# Side-chain swaps in a minibinder against Photosystem II S4 domain protein

The target is Photosystem II S4 domain protein from Clostridia.

Target sequence: MKKEDFLKLMQGEEEAVILKLYNKLTLAEKTGKAIYTSEFYTPGIWSKLMKFTMNLQVKVSSYGAFDEAERRIVCFNNEDEYMIPVRVLFIVNKSKFHNLQHKDYLGALMALGIKREKIGDLIVQGSNCYCAVYEDIVDYLKTNLNYIGKCPCEVTEIIDYINLPSYNFQEYQIISTSLRADCIVSAICGVSRSKSVDLLKSGKVLIDYIEVKEKDFEITLPTTITIRGKGKYKLLNILGNSSSGRLKIQLKKFV

Starting minibinder: MNPEEIKKKYEEIAEKFKELEGYGYDEKKKRALELLDELVALEKQAKEDLKKGSKGKEEFLKSLLDIAKVRGFVQEIIEEMVLEDIKEEEQ

Co-folded model of the target and the binder:
Amino acid sequence: MKKEDFLKLMQGEEEAVILKLYNKLTLAEKTGKAIYTSEFYTPGIWSKLMKFTMNLQVKVSSYGAFDEAERRIVCFNNEDEYMIPVRVLFIVNKSKFHNLQHKDYLGALMALGIKREKIGDLIVQGSNCYCAVYEDIVDYLKTNLNYIGKCPCEVTEIIDYINLPSYNFQEYQIISTSLRADCIVSAICGVSRSKSVDLLKSGKVLIDYIEVKEKDFEITLPTTITIRGKGKYKLLNILGNSSSGRLKIQLKKFV
Amino acid sequence: MNPEEIKKKYEEIAEKFKELEGYGYDEKKKRALELLDELVALEKQAKEDLKKGSKGKEEFLKSLLDIAKVRGFVQEIIEEMVLEDIKEEEQ
Repeated sequence: MKKEDFLKLMQGEEEAVILKLYNKLTLAEKTGKAIYTSEFYTPGIWSKLMKFTMNLQVKVSSYGAFDEAERRIVCFNNEDEYMIPVRVLFIVNKSKFHNLQHKDYLGALMALGIKREKIGDLIVQGSNCYCAVYEDIVDYLKTNLNYIGKCPCEVTEIIDYINLPSYNFQEYQIISTSLRADCIVSAICGVSRSKSVDLLKSGKVLIDYIEVKEKDFEITLPTTITIRGKGKYKLLNILGNSSSGRLKIQLKKFV
Repeated sequence: MNPEEIKKKYEEIAEKFKELEGYGYDEKKKRALELLDELVALEKQAKEDLKKGSKGKEEFLKSLLDIAKVRGFVQEIIEEMVLEDIKEEEQ
């Protein structure tokens, strides 16, 4: 793909970030090999690339270690999960007196001079933290991350990903006339169709992490919907029809 | 493979990497691509062996870090050469 066409596809993102991504795409196209980015990307970037993978000369995927990870590296021509250069660190809060939150852990990493793009998602569990990182900072973090704020800490690497934490969610169902964006937003928010259209037009709705303003956008399942001020939802399946013939849709709300 | 066998193989590859700058452009590119394949194969083997056994876990992890570092350098070299080739084709 030509650089100009790629920049247009990725319009709205910082050019320096997109050019690094383009270089990896080009490497994958020219070599036919599995190529991985050394940066985690926001969902808007990797979701857009994955949507257009059929228009590319390479297979595109993304990986962030955790189920439903938001920050992910991009993988071109990936054939082997073992080769993805993401590691998971477990950071134990050794303090008996202070609880630590997401912002504390991220702040400590940033204070060591780690660039945000080398850090994936952080999941805090019981005042400890699981952190996805790009492989090249693992040794540095094991050596130099000894405190989170004033709390002493211990860093270990997770080898077996079977027991990684996941994001919390609540499952439920909605009833919707159709898979149109305005119908789905109305059903999720419990508001009129007129109000759901207002939410769409004001740019408050992301479908698969991409802003959608069109009320008649047809949703395909499964999909992720973010509604500013309401939350993040994953629509999973149509379970059947109600007695009135409307769609019964299984979804989960991230809490 | 045990951790010592992985380390020996890594050291052989590391010597090939050090020699890479002594070649002309086309040969350097060919050898860099071959070296990338060797590094990927060794890294995959080491990860599989680490998963199977608990003996020498820390030695496996150290070798994996070393292997990944050299693979990153080799990938950068290949990327720079591929991008240079594209610029020449566009002129």

All structures and binding effects here are computed rather than measured, so they may be mistaken.

## Variant 1

Q: What happens when the binder's third helix takes Ala68Ser and Val82His?

A: The pair scores far above the start and becomes the incumbent. Ser68 keeps alanine's contact with target Glu135 and adds a hydrogen bond. Where valine rested against target Leu27 and Lys30, His82 contacts Thr26 and Leu27, hydrogen-bonding to Thr26 and the backbone of Asn23 and Leu27. Both swaps plausibly satisfy polar groups that nonpolar side chains cannot, though their shares are unknown.

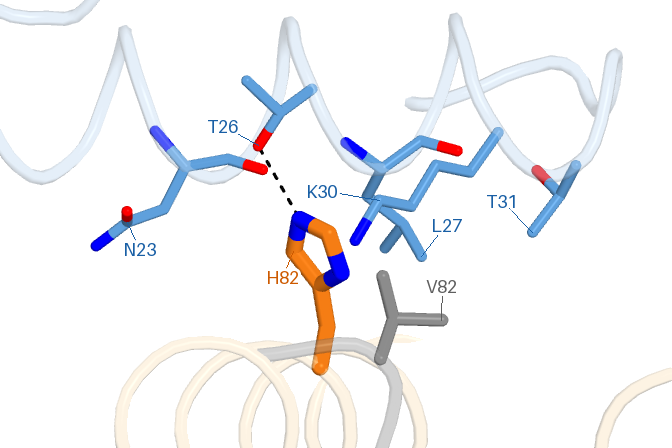
Val82His, with the old side chain gray, the new one orange, and target Asn23, Thr26, Leu27, Lys30 and Thr31 blue. Throughout, dashed lines are the polar contacts of just the one model drawn; the text counts only contacts that most of the models share.

## Variant 2

Q: How do Lys51Phe in helix 2 and Glu79Ile in helix 3 fare?

A: They are expected to hurt and are dropped. Phe51 reaches target Tyr82, where lysine had no lasting partner. Ile79 still contacts target Lys24 and Leu27 but loses glutamate's salt bridge to Lys24, which may outweigh the aromatic contact.

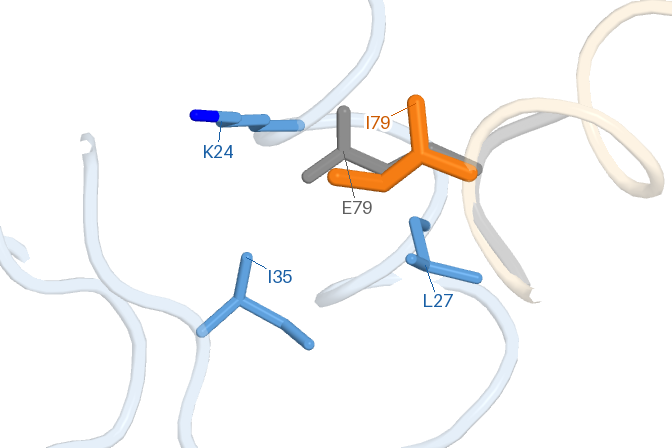
Glu79Ile beside target Lys24, Leu27 and Ile35.

## Variant 3

Q: What about Val40Ile in helix 2 with Ser68Arg in helix 3?

A: This variant scores below the incumbent, which stays. Ile40 meets target Met83 more fully than valine did. Arg68 trades serine's hydrogen bond to target Glu135 for a salt bridge and also bonds to the backbone of Tyr82 and Ile84. Elsewhere, binder Leu33, Leu61 and His82 lose contacts, so accommodating the extra bulk may disturb the wider fit.

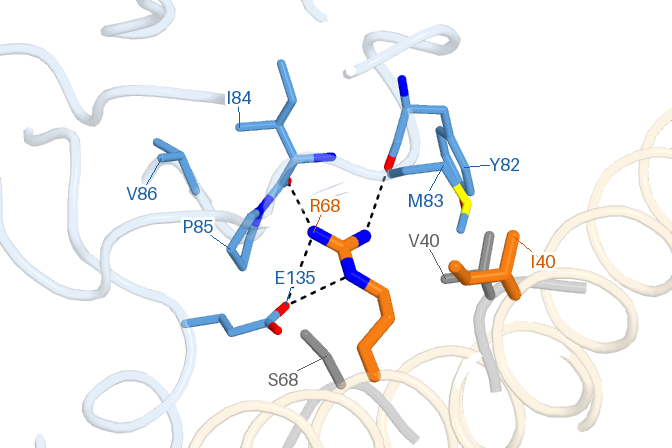
Ser68Arg and Val40Ile near target Tyr82, Met83, Ile84 and Glu135.

## Variant 4

Q: What does Gln75Pro do in helix 3?

A: By the model, the design becomes far less likely to bind, and the swap is discarded. Gln75 lies against target Ile35 and hydrogen-bonds to the backbone of target Tyr36. Proline keeps neither contact and, lacking a backbone amide hydrogen, may also distort this helix.

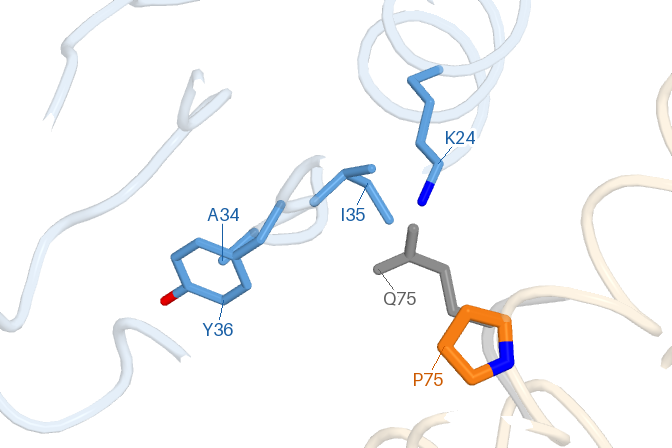
Gln75Pro with target Lys24, Ala34, Ile35 and Tyr36.

## Variant 5

Q: How does Asp37Tyr in helix 2 combine with Lys57Ile in helix 3?

A: The combination scores far below the incumbent and is left behind. Tyr37 still touches target Lys33 but cannot form aspartate's salt bridge, and binder Leu33 and Leu36 lose that lysine too. Ile57 gives up only a glancing contact with target Ile159, making disruption around Lys33 the likelier cause.

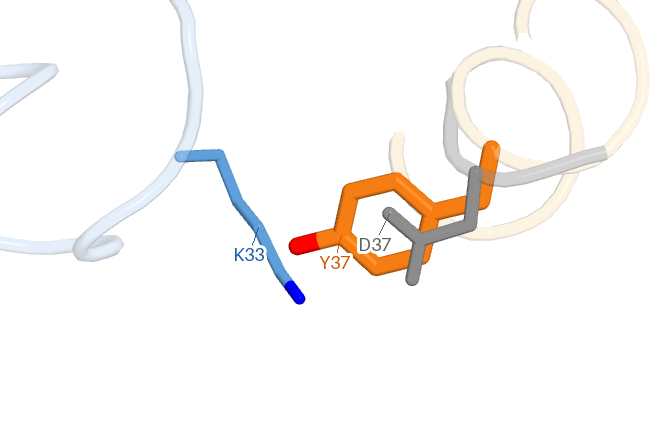
Asp37Tyr next to target Lys33.

## Variant 6

Q: What follows from Leu64Tyr and Leu65Arg, neighbours in helix 3?

A: The variant scores about level with the incumbent, so neither swap is kept. Both leucines only graze the target. Tyr64 hydrogen-bonds to target Arg87, while Arg65 forms salt bridges with target Asp139 and Glu157 but approaches the positive Lys142. Repulsion and the cost of stripping water from charges may cancel the gains.

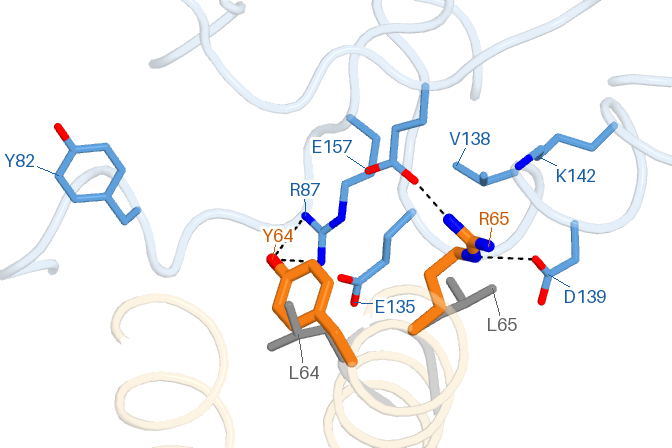
Leu65Arg and Leu64Tyr among target Arg87, Asp139, Lys142 and Glu157.

## Variant 7

Q: What is the effect of Leu65Phe alone in helix 3?

A: It is expected to help and joins the incumbent. Leucine only brushed target Arg87 and Asp139, whereas phenylalanine settles against Met83, Arg87 and Ile159. The broad ring probably covers a nonpolar patch, including arginine's hydrocarbon stem, that leucine reaches poorly.

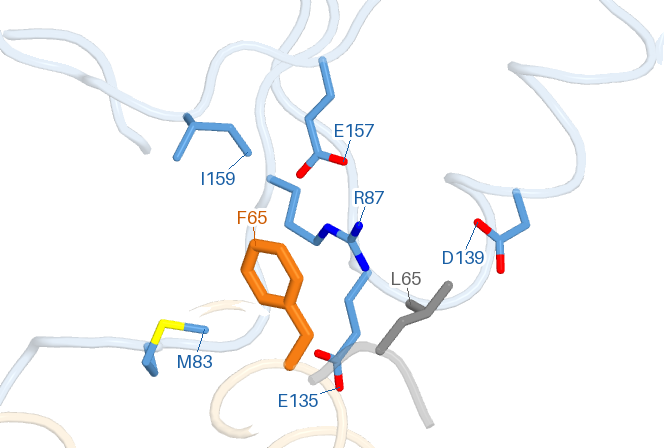
Leu65Phe with target Met83, Arg87, Asp139 and Ile159.

## Variant 8

Q: How does the design respond to His82Phe in helix 3?

A: Binding is less likely by the model, so histidine stays. Phenylalanine contacts target Leu27, Lys30 and Thr31 but forfeits the hydrogen bonds to Thr26 and the backbone of Asn23 and Leu27. This lone swap suggests that histidine's ring nitrogens supply something aromatic bulk cannot.

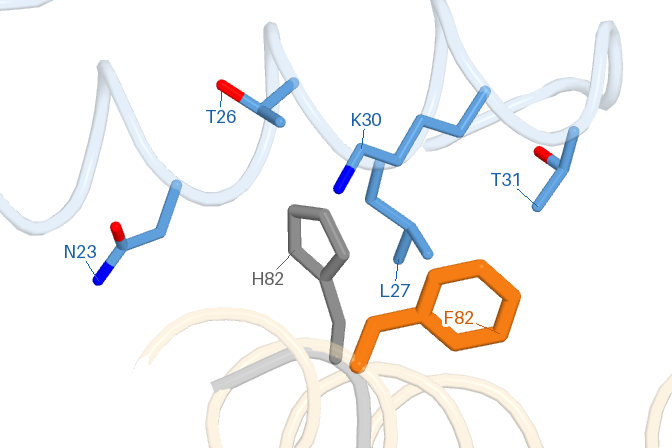
His82Phe beside target Asn23, Thr26, Leu27, Lys30 and Thr31.

## Variant 9

Q: What comes of Leu33Tyr in helix 2 with Glu90Asp at the end of helix 3?

A: The pair scores below the incumbent and is set aside. Tyr33 retains leucine's contacts with target Thr31 and Lys33 and adds Leu27. Asp90, one carbon shorter than glutamate, loses the salt bridge to target Lys3. Either that shortened reach or crowding by tyrosine could be responsible, since binder Glu79 also loses contact with target Leu27.

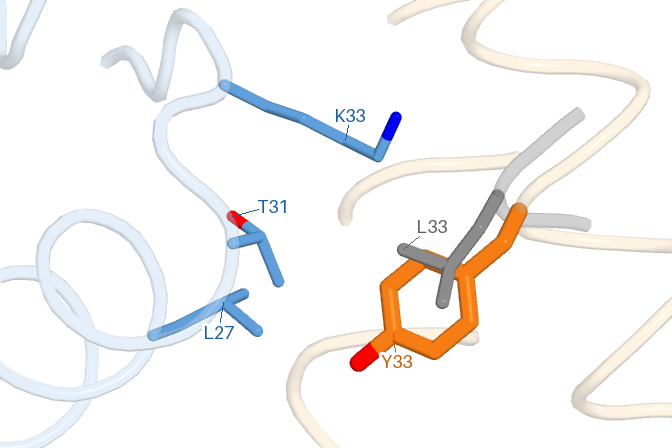
Leu33Tyr near target Leu27, Thr31 and Lys33.

## Variant 10

Q: Where do Asp37Gly in helix 2 and Phe65Val in helix 3 leave the design?

A: Together they are expected to hurt, and the incumbent stands. Glycine loses the salt bridge to target Lys33 and hardly reaches that residue. Valine keeps target Arg87 but loses Met83 and Ile159. Both losses plausibly matter, though this variant cannot separate them.

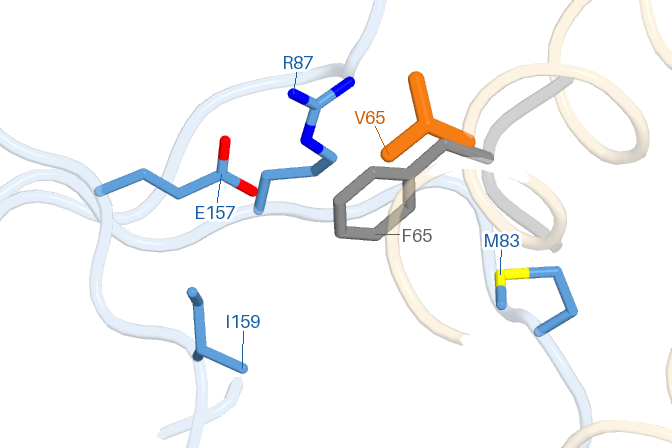
Phe65Val with target Met83, Arg87, Glu157 and Ile159.

## Variant 11

Q: What does Glu43Pro do in helix 2?

A: It is expected to make little difference and is not adopted. Proline rests against target Met83 as glutamate did, suggesting that the charge is dispensable. Proline often strains helices; new contacts from binder Glu58 and Leu61 might offset any such cost.

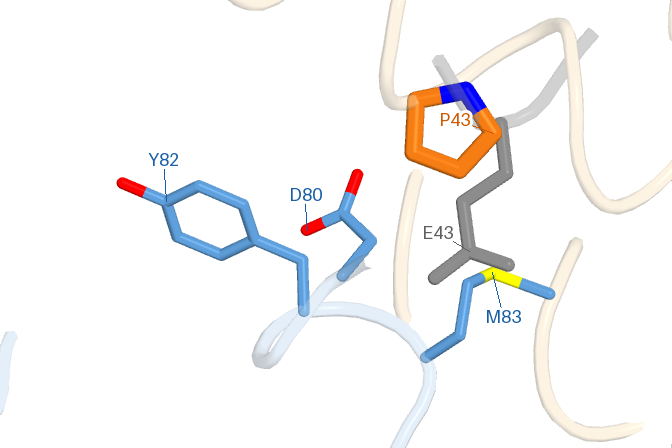
Glu43Pro beside target Asp80, Tyr82 and Met83.

## Variant 12

Q: How does Leu64Gly in helix 3 fare?

A: It scores far below the incumbent, so leucine remains. In the incumbent, Leu64 sits against target Met83; glycine has no stable contact. The binder shifts on the target, and its Leu33 and Leu36 both leave target Lys33. Leucine may brace the whole arrangement, whereas glycine probably leaves a gap and loosens the helix.

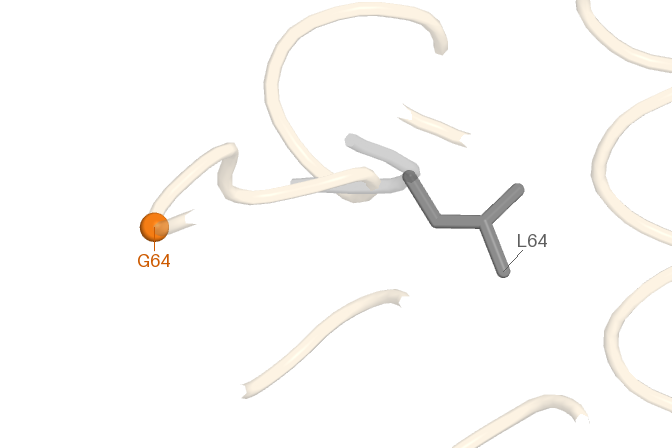
Leu64Gly, with the old binder laid onto the new pose and no target residue close enough to draw.

## Variant 13

Q: What happens with Ile86Leu, late in helix 3?

A: By the model, binding is about as likely as before, and isoleucine stays. Both isomers merely skim target Asn23 and Thr26, so moving the side chain's branch probably changes little.

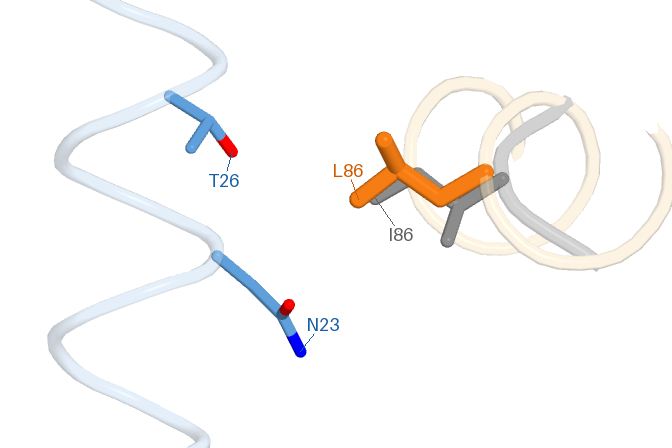
Ile86Leu near target Asn23 and Thr26.

## Variant 14

Q: What results from Leu36Tyr and Glu43Gln, both in helix 2?

A: This variant scores above the incumbent and replaces it. Binder Tyr36 preserves leucine's contact with target Lys33 and adds a hydrogen bond to the backbone of Ala34. Gln43 touches target Met83 more lightly than glutamate did. Tyrosine's new bond is a plausible explanation, but neither swap is tested alone.

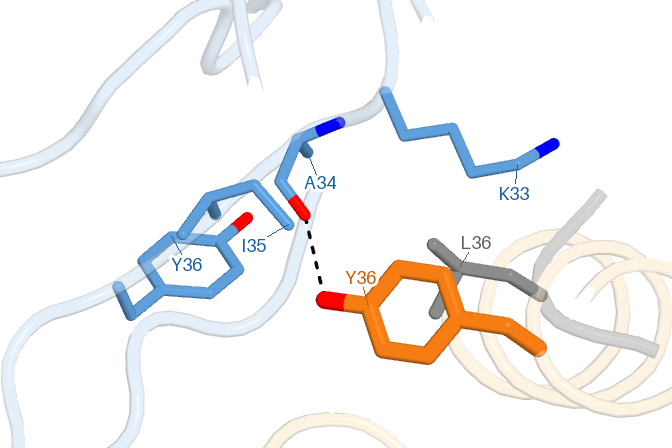
Binder Leu36Tyr with target Lys33, Ala34, Ile35 and Tyr36.

## What the predictions favor

Variant 14 is the overall best. Carrying Leu36Tyr, Glu43Gln, Leu65Phe, Ala68Ser and Val82His, it scores far above the start, and its interface is confidently predicted.

Final sequence: MNPEEIKKKYEEIAEKFKELEGYGYDEKKKRALELYDELVALQKQAKEDLKKGSKGKEEFLKSLFDISKVRGFVQEIIEEMHLEDIKEEEQ

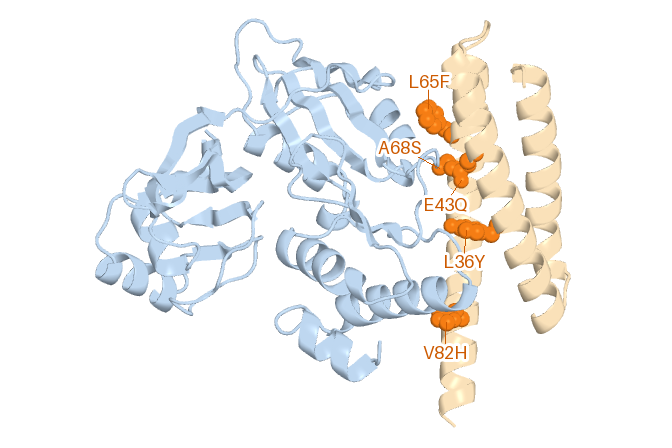
The final complex, with the target pale blue, the binder pale orange and side chains that differ from the start as orange spheres.

The predictions favor binder side chains that hydrogen-bond to the target's backbone: His82, Gln75 and probably Tyr36. They also favor nonpolar bulk near target Met83, supplied by Leu64 and the ring of Phe65. Paired swaps suggest, less firmly, a small polar residue at binder position 68 facing target Glu135, and acids at positions 37, 79 and perhaps 90 facing target Lys33, Lys24 and Lys3, respectively.

Binder positions 43 and 86 tolerate the swaps tried. The predictions argue against proline at 75, glycine at 64, phenylalanine at 82 and, more tentatively, removing those acids. Variants that add salt bridges through arginine at 65 or 68 bring no predicted gain.